# Side-chain changes in a minibinder against a Mycobacteroides bacteriophage protein

The target was a bacteriophage protein from Mycobacteroides, or possibly one domain of it.

Target sequence: MSGEQISRAQARKSLEGPVYKVVSKYMRKGFKLTKGGHLYTIWCPCGGVGGKGWFSVNGTPNDADHHAQQIERFCRKCPKKPH

Starting binder: DKVIVEVPSKNVGNAKGKPVTVGKSPNSTIEVAIDKGRVRITVDNPKFRIDKVDIKRDGDTLTIIINGAYEFVFRLKDDKWVFDYAQQIN

The predicted pose of the binder on its target:
């Protein structure tokens, strides 16, 4: 298994505020979150876990606002994502 | 049960980075480690082929691209390669 799929409740406990806010927003739009190794991975909904389109998520980054912006930019570019 | 490739590169210099592991696909992960002027890539899927590794440097930013698809970005801080992010770009 390439990583354990993570629920929004689990993400709330593990991700710093700004990171959780952006991640939960896109999980509600069909993105999936998994954990492999020390990092999480957010997956584009069109391919699902293991498909094309993913971005690494640090739950405790040095600059959580900047990292949240990085995640937002990735999610906005994902093809076939609903808005 | 792994694929391992080590690539020497002058762009990494003498700086070291902690190994970084991300999920790439179902039932696999990609680990990238930087040490001793080399990049080691380990994929926990014996059927995954590593066809191309590009190692690019722009000042304090190191970008490693595997098969033109998997991008790992590191920043040089205090003589260490600090992981920034990774993504699949193709």

None of these binders was made or assayed, so every structure and every effect on binding is a prediction.

## Thr21 to Ser

The first candidate changed the binder's Thr21 to Ser, and the predicted effect was neutral. Threonine, in the binder's second strand, had rested against the target's Gly37. Serine, a methyl group smaller, gave that up and formed hydrogen bonds with the target's His38, along with a backbone pairing to Leu39. The trade apparently came out even, and the starting design remained the parent, the best design so far.

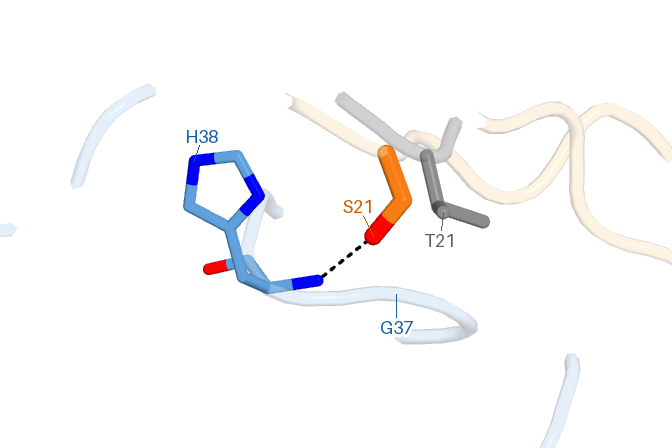
Thr21 to Ser beside Gly37 and His38, with the old side chain in gray, the new one in orange and the target's residues in blue. Only one of the repeated predictions is pictured each time, with dashes for its possible hydrogen bonds; the discussion ignores those that don't recur across predictions.

## Gln87 to Leu

Changing Gln87 to Leu, in the eighth strand, was also predicted to be neutral. Glutamine had lain against the target's Phe55, and leucine reached Phe74 as well, a reasonable match for a greasy side chain. But other contacts shifted. The binder's Asp84 moved its hydrogen bond from the target's Gln70 to His66, Tyr85 engaged Gln70, and Pro26 lost the target's Val49. With no net gain, glutamine stayed.

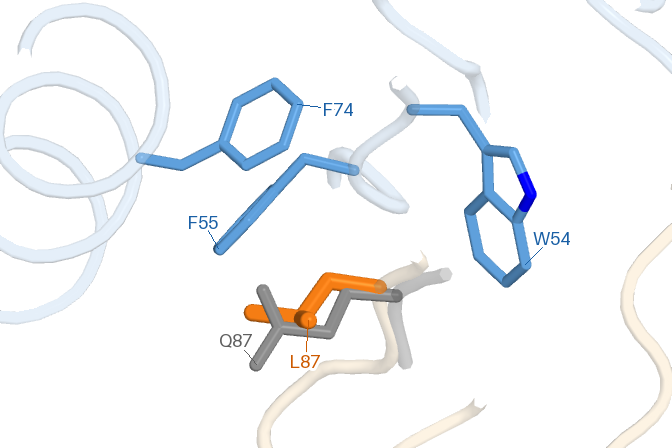
Gln87 to Leu, with the target's Trp54, Phe55 and Phe74.

## Ala86 to Asn

With Ala86 changed to Asn, the candidate was predicted to bind far worse. This eighth-strand alanine had sat against the target's Trp54 while its backbone hydrogen-bonded to Ser56. With asparagine, the binder could no longer be placed reliably on the target. A larger, polar group may have been hard to accommodate where the two backbones met.

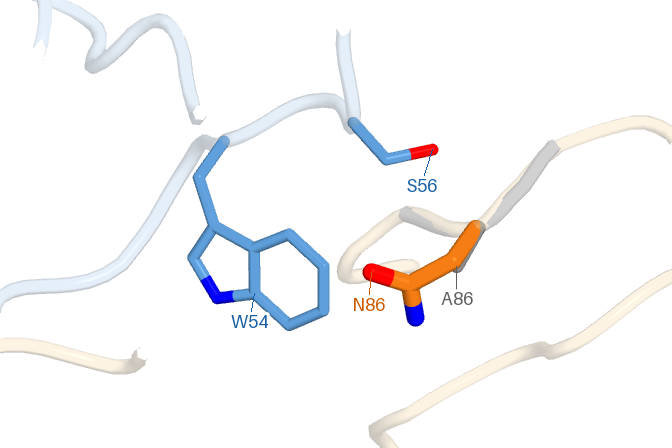
Ala86 to Asn, with the target's Trp54 and Ser56.

## Ser25 to Tyr

The modelled interface deteriorated when Ser25, in the second strand, became Tyr. The parent had a backbone hydrogen bond from this position to the target's Ser2. Tyrosine lost it and only grazed Gly50, while the neighbouring Pro26 came away from the target's Val49. The ring seems to have disturbed this stretch without finding a surface to lie on.

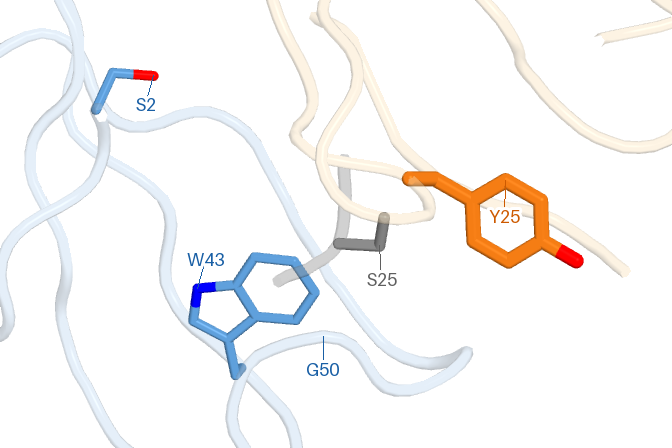
Ser25 to Tyr, with the target's Ser2, Trp43 and Gly50.

## Phe83 to Met

The next candidate took Phe83 to Met, a change predicted to diminish binding. From the eighth strand, the phenyl ring had packed against the target's Leu39, whereas methionine hardly reached it. Both side chains are hydrophobic, so the difference was probably shape, with a broad, rigid ring covering the leucine better than a thin, flexible chain.

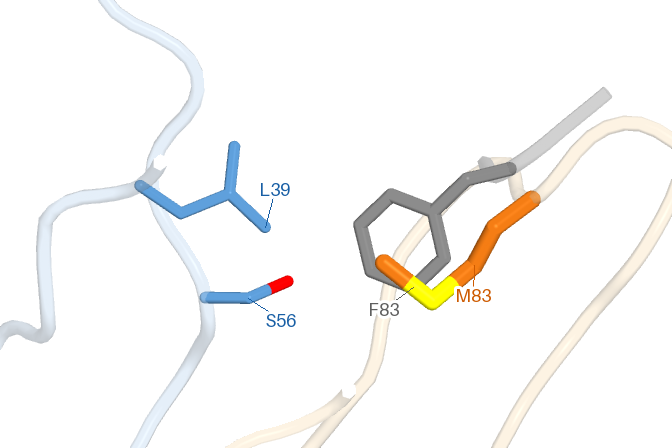
Phe83 to Met, with the target's Leu39 and Ser56.

## Tyr85 to Met

Two positions along that strand, Tyr85 to Met was predicted to be strongly deleterious. Tyrosine had lain against the target's Phe55, and so did methionine, so the contacts alone did not explain the drop. One possibility is that the aromatic ring offered a fit, or a support for its own strand, that methionine could not supply.

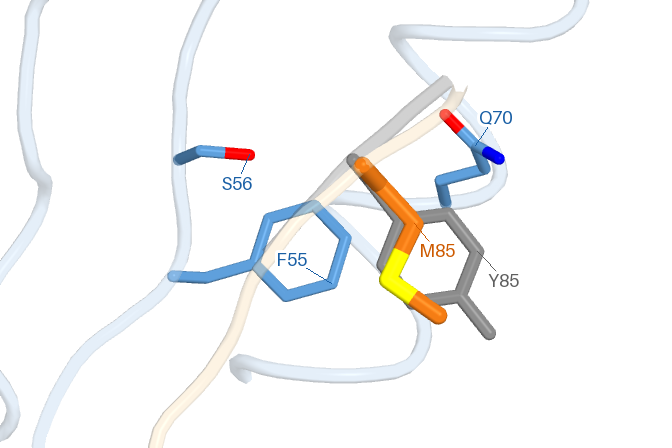
Tyr85 to Met, with the target's Phe55, Ser56 and Gln70.

## Tyr85 to Leu

Changing Tyr85 to Leu also had a negative predicted effect, though a less severe one. Leucine kept the contact with the target's Phe55, just as methionine had. Its branched, less flexible shape may have made it the closer substitute, but being hydrophobic was apparently not enough to replace tyrosine.

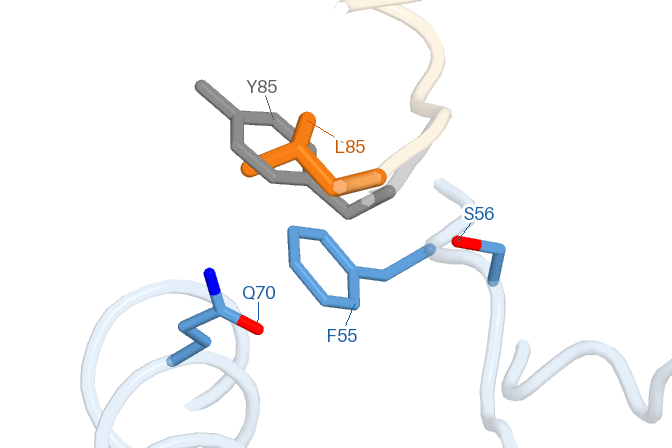
Tyr85 to Leu, with the target's Phe55, Ser56 and Gln70.

## Tyr85 to Glu

When Tyr85 became Glu, the modelled interface deteriorated sharply. Glutamate still touched the target's Phe55 and even added a hydrogen bond to Gln70. Notice that an extra bond did not make a better candidate. The likely costs were the missing ring and a charge placed beside a nonpolar surface.

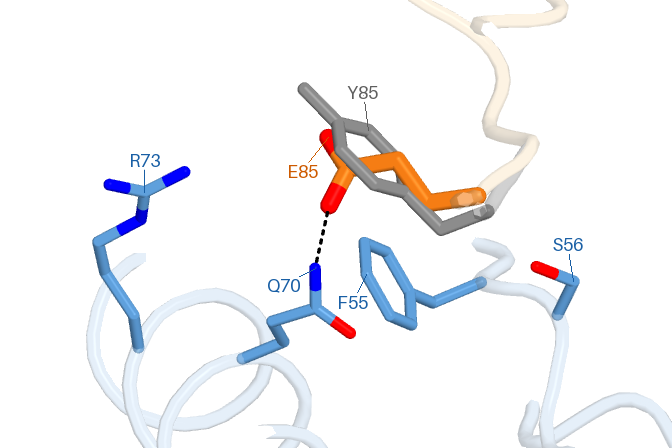
Tyr85 to Glu, with the target's Phe55, Ser56, Gln70 and Arg73.

## Ser28 to Ala

In the third strand, Ser28 to Ala was predicted to diminish binding. Serine had only brushed the target's Ser2, alanine made no lasting contact, and the binder's Pro26 lost Val49. Those differences explained little, since the neutral Leu87 candidate had lost the same proline contact. Perhaps the serine hydroxyl helped to shape the preceding loop.

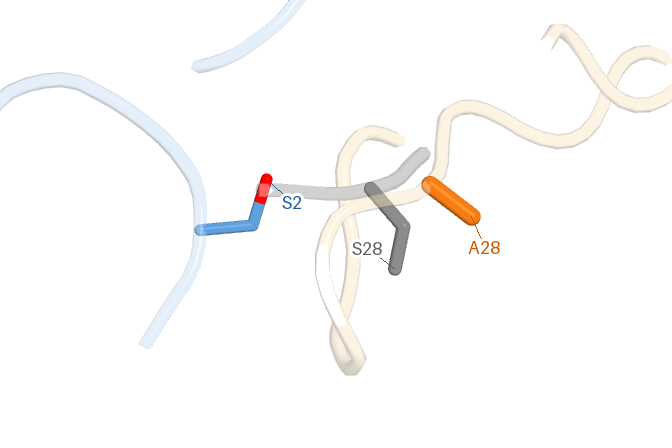
Ser28 to Ala, with the target's Ser2.

## Tyr85 to Asp

Back in the eighth strand, the candidate with Tyr85 changed to Asp was predicted to bind far worse. Where tyrosine had packed against the target's Phe55, aspartate left the binder without a dependable position. It is short, charged and poorly suited to strands. All four replacements had now fallen short, which suggested that the large aromatic side chain mattered.

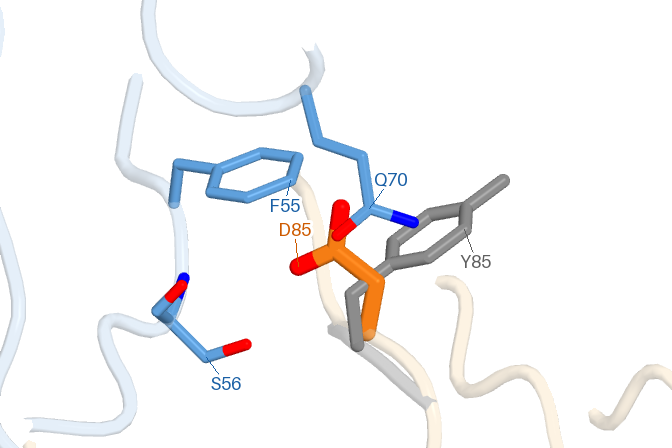
Tyr85 to Asp, laid onto the parent's pose, with the target's Phe55, Ser56 and Gln70.

## Ala86 to Gly

Trimming Ala86 to Gly had a large negative predicted effect. Alanine had touched the target's Trp54 and paired with Ser56, but the glycine candidate gave no trustworthy complex. Glycine removes the methyl group and loosens the backbone, and either could have undermined that arrangement. Going smaller had fared as badly as going larger.

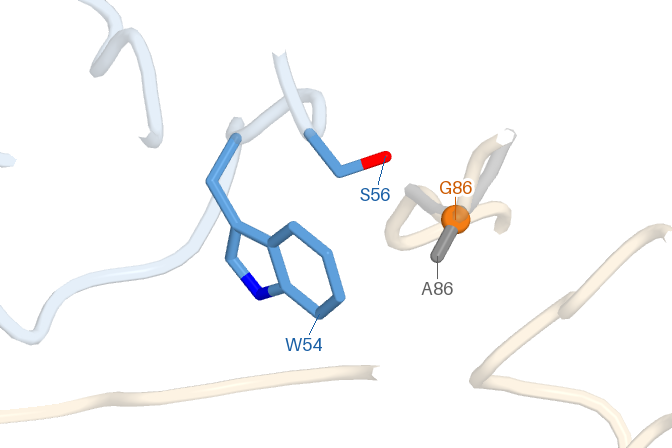
Ala86 to Gly, with the target's Trp54 and Ser56.

## Lys24 to Tyr

The change of Lys24 to Tyr, in the second strand, was predicted to boost binding. Lysine had only skimmed the target's Trp43, Gly50 and Trp54, whereas tyrosine packed against Trp54. A flat ring plausibly covered the tryptophan better than a mobile, charged chain. Compare position 25, just next door, where tyrosine had found no such partner. This candidate became the parent.

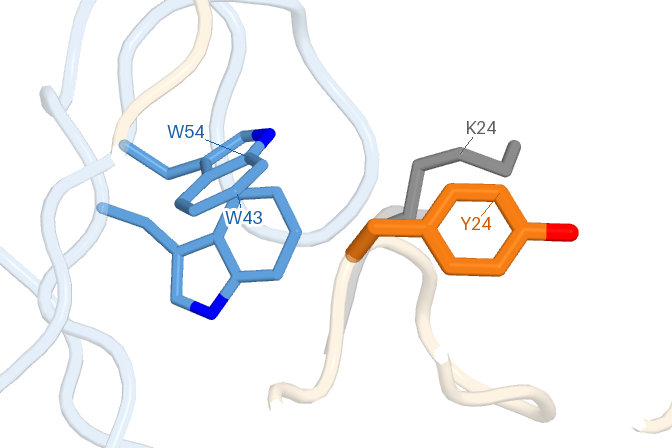
Lys24 to Tyr, with the target's Trp43 and Trp54.

## Gly23 to Pro

On that new parent, Gly23 to Pro was predicted to be highly deleterious. Glycine had made a backbone hydrogen bond to the target's Thr41. Proline packed against Thr41 and Trp43 but lost the bond. The binder's Tyr24 also came off Trp54 and Pro26 off Val49, although Tyr85 gained contact with Gln70. Proline has no backbone NH and restricts the chain, so it probably distorted the second strand. Glycine was kept.

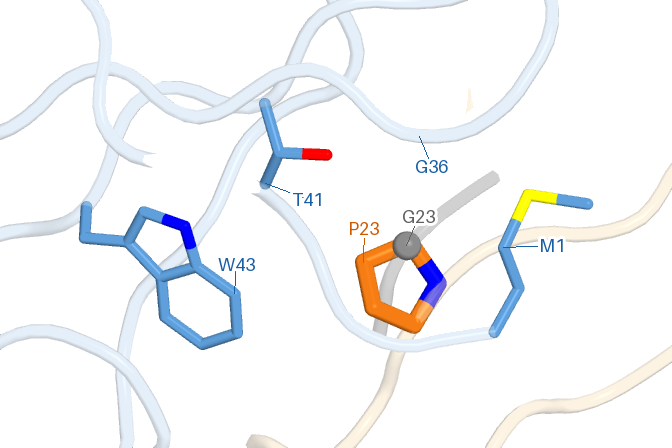
Gly23 to Pro, with the target's Met1, Gly36, Thr41 and Trp43.

## Thr21 to Ser alongside Tyr24

Thr21 to Ser came up again, now with Tyr24 present, and the modelled interface improved. In this parent, threonine made only glancing contact with the target's Gly36 and Leu39. Serine paired with Leu39 backbone to backbone, the binder's Val22 gained packing against Leu39 and Ser56, and Thr29 reached Gly36. The smaller residue may have let the strand settle closer. So a change that had been neutral in one setting was predicted to be beneficial in another, and the candidate carrying both Ser21 and Tyr24 became the parent.

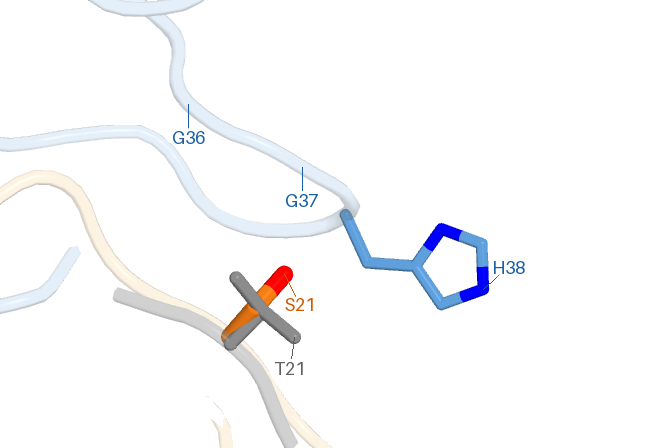
Thr21 to Ser in the Tyr24 parent, with the target's Gly36, Gly37 and His38.

## Ala86 to Tyr

Enlarging Ala86 to Tyr was predicted to diminish binding greatly. In place of alanine's contacts with the target's Trp54 and Ser56, there was no reliably docked arrangement. A ring had suited Trp54 from position 24, but here it probably lacked room. Together with asparagine and glycine, this pointed to a close fit around a methyl group, and alanine stayed.

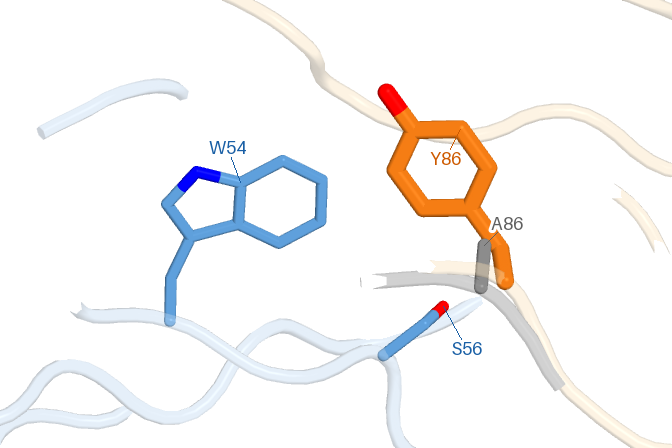
Ala86 to Tyr, with the target's Trp54 and Ser56.

## Ser28 to Met

With Ser28 changed to Met, the candidate was predicted to bind much worse. Serine's faint touch on the target's Ser2 disappeared, and methionine found no stable partner. Elsewhere, the binder's Ser21 gained a hydrogen bond to His38 and Tyr24 reached Trp43, but Val22 lost Leu39 and Ser56, and Pro26 lost Val49. Since alanine had also done worse, the small polar serine may have helped to position the second strand indirectly. The change was dropped.

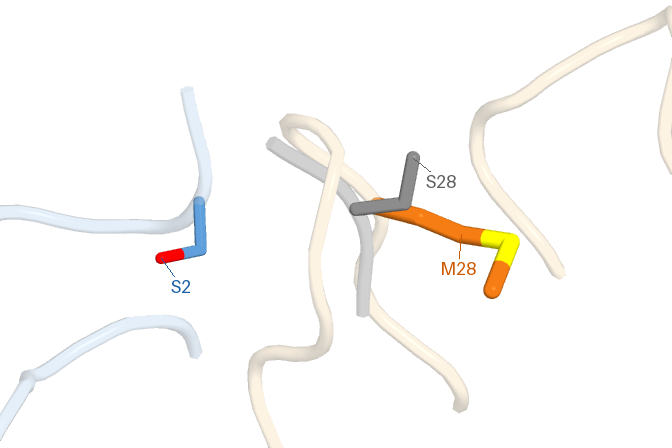
Ser28 to Met, with the target's Ser2.

## The resulting design

The best design carried Lys24 to Tyr and Thr21 to Ser. It was predicted to bind far better than the starting binder, and its interface was modelled with confidence.

Final binder: DKVIVEVPSKNVGNAKGKPVSVGYSPNSTIEVAIDKGRVRITVDNPKFRIDKVDIKRDGDTLTIIINGAYEFVFRLKDDKWVFDYAQQIN

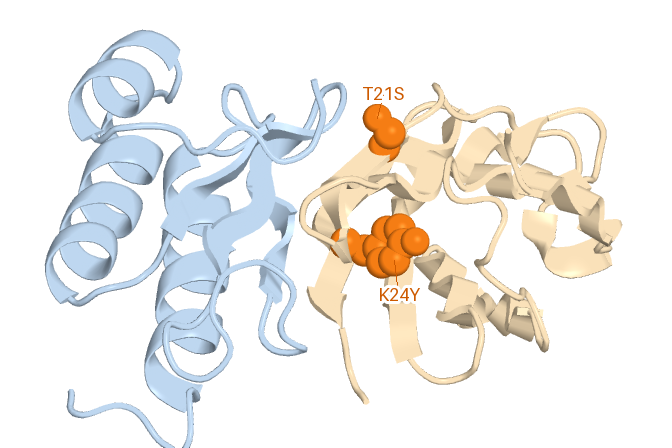
The whole final complex, with the target in pale blue, the binder in pale orange and the side chains that differ from the start as orange spheres.

## What this target wants from a binder

The predictions favored a binder that paired two of its strands with the target's and surrounded the target's Trp54. That tryptophan was contacted by the binder's Val22, Tyr24, Tyr70, Ala86 and Gln88.

Along the second strand, they favored Ser21, once Tyr24 was present, pairing with the target's Leu39, and Gly23 bonding to Thr41. An aromatic ring suited position 24, while small serines did better than their replacements at 25 and 28. Between those serines, Pro26 and Asn27 held the target's N-terminal loop, and Pro26 also met Val49 and Gly50.

Along the eighth strand, the predictions favored rings at Phe83, against the target's Leu39, and at Tyr85, against Phe55. Position 86 preferred alanine, with its backbone paired to Ser56. Position 87 accepted either glutamine or leucine. Asp84 hydrogen-bonded to the target's Gln70 and Gln88 to Trp54, though neither was varied.

The changes to avoid, on these predictions, were proline at 23, tyrosine at 25, nonpolar replacements at 28, aliphatic or acidic substitutes for the ring at 85, methionine at 83, and moving away from alanine's size at 86. Added contacts did not guarantee a better modelled interface, and the candidates that improved it fitted the target more closely while keeping both strands paired.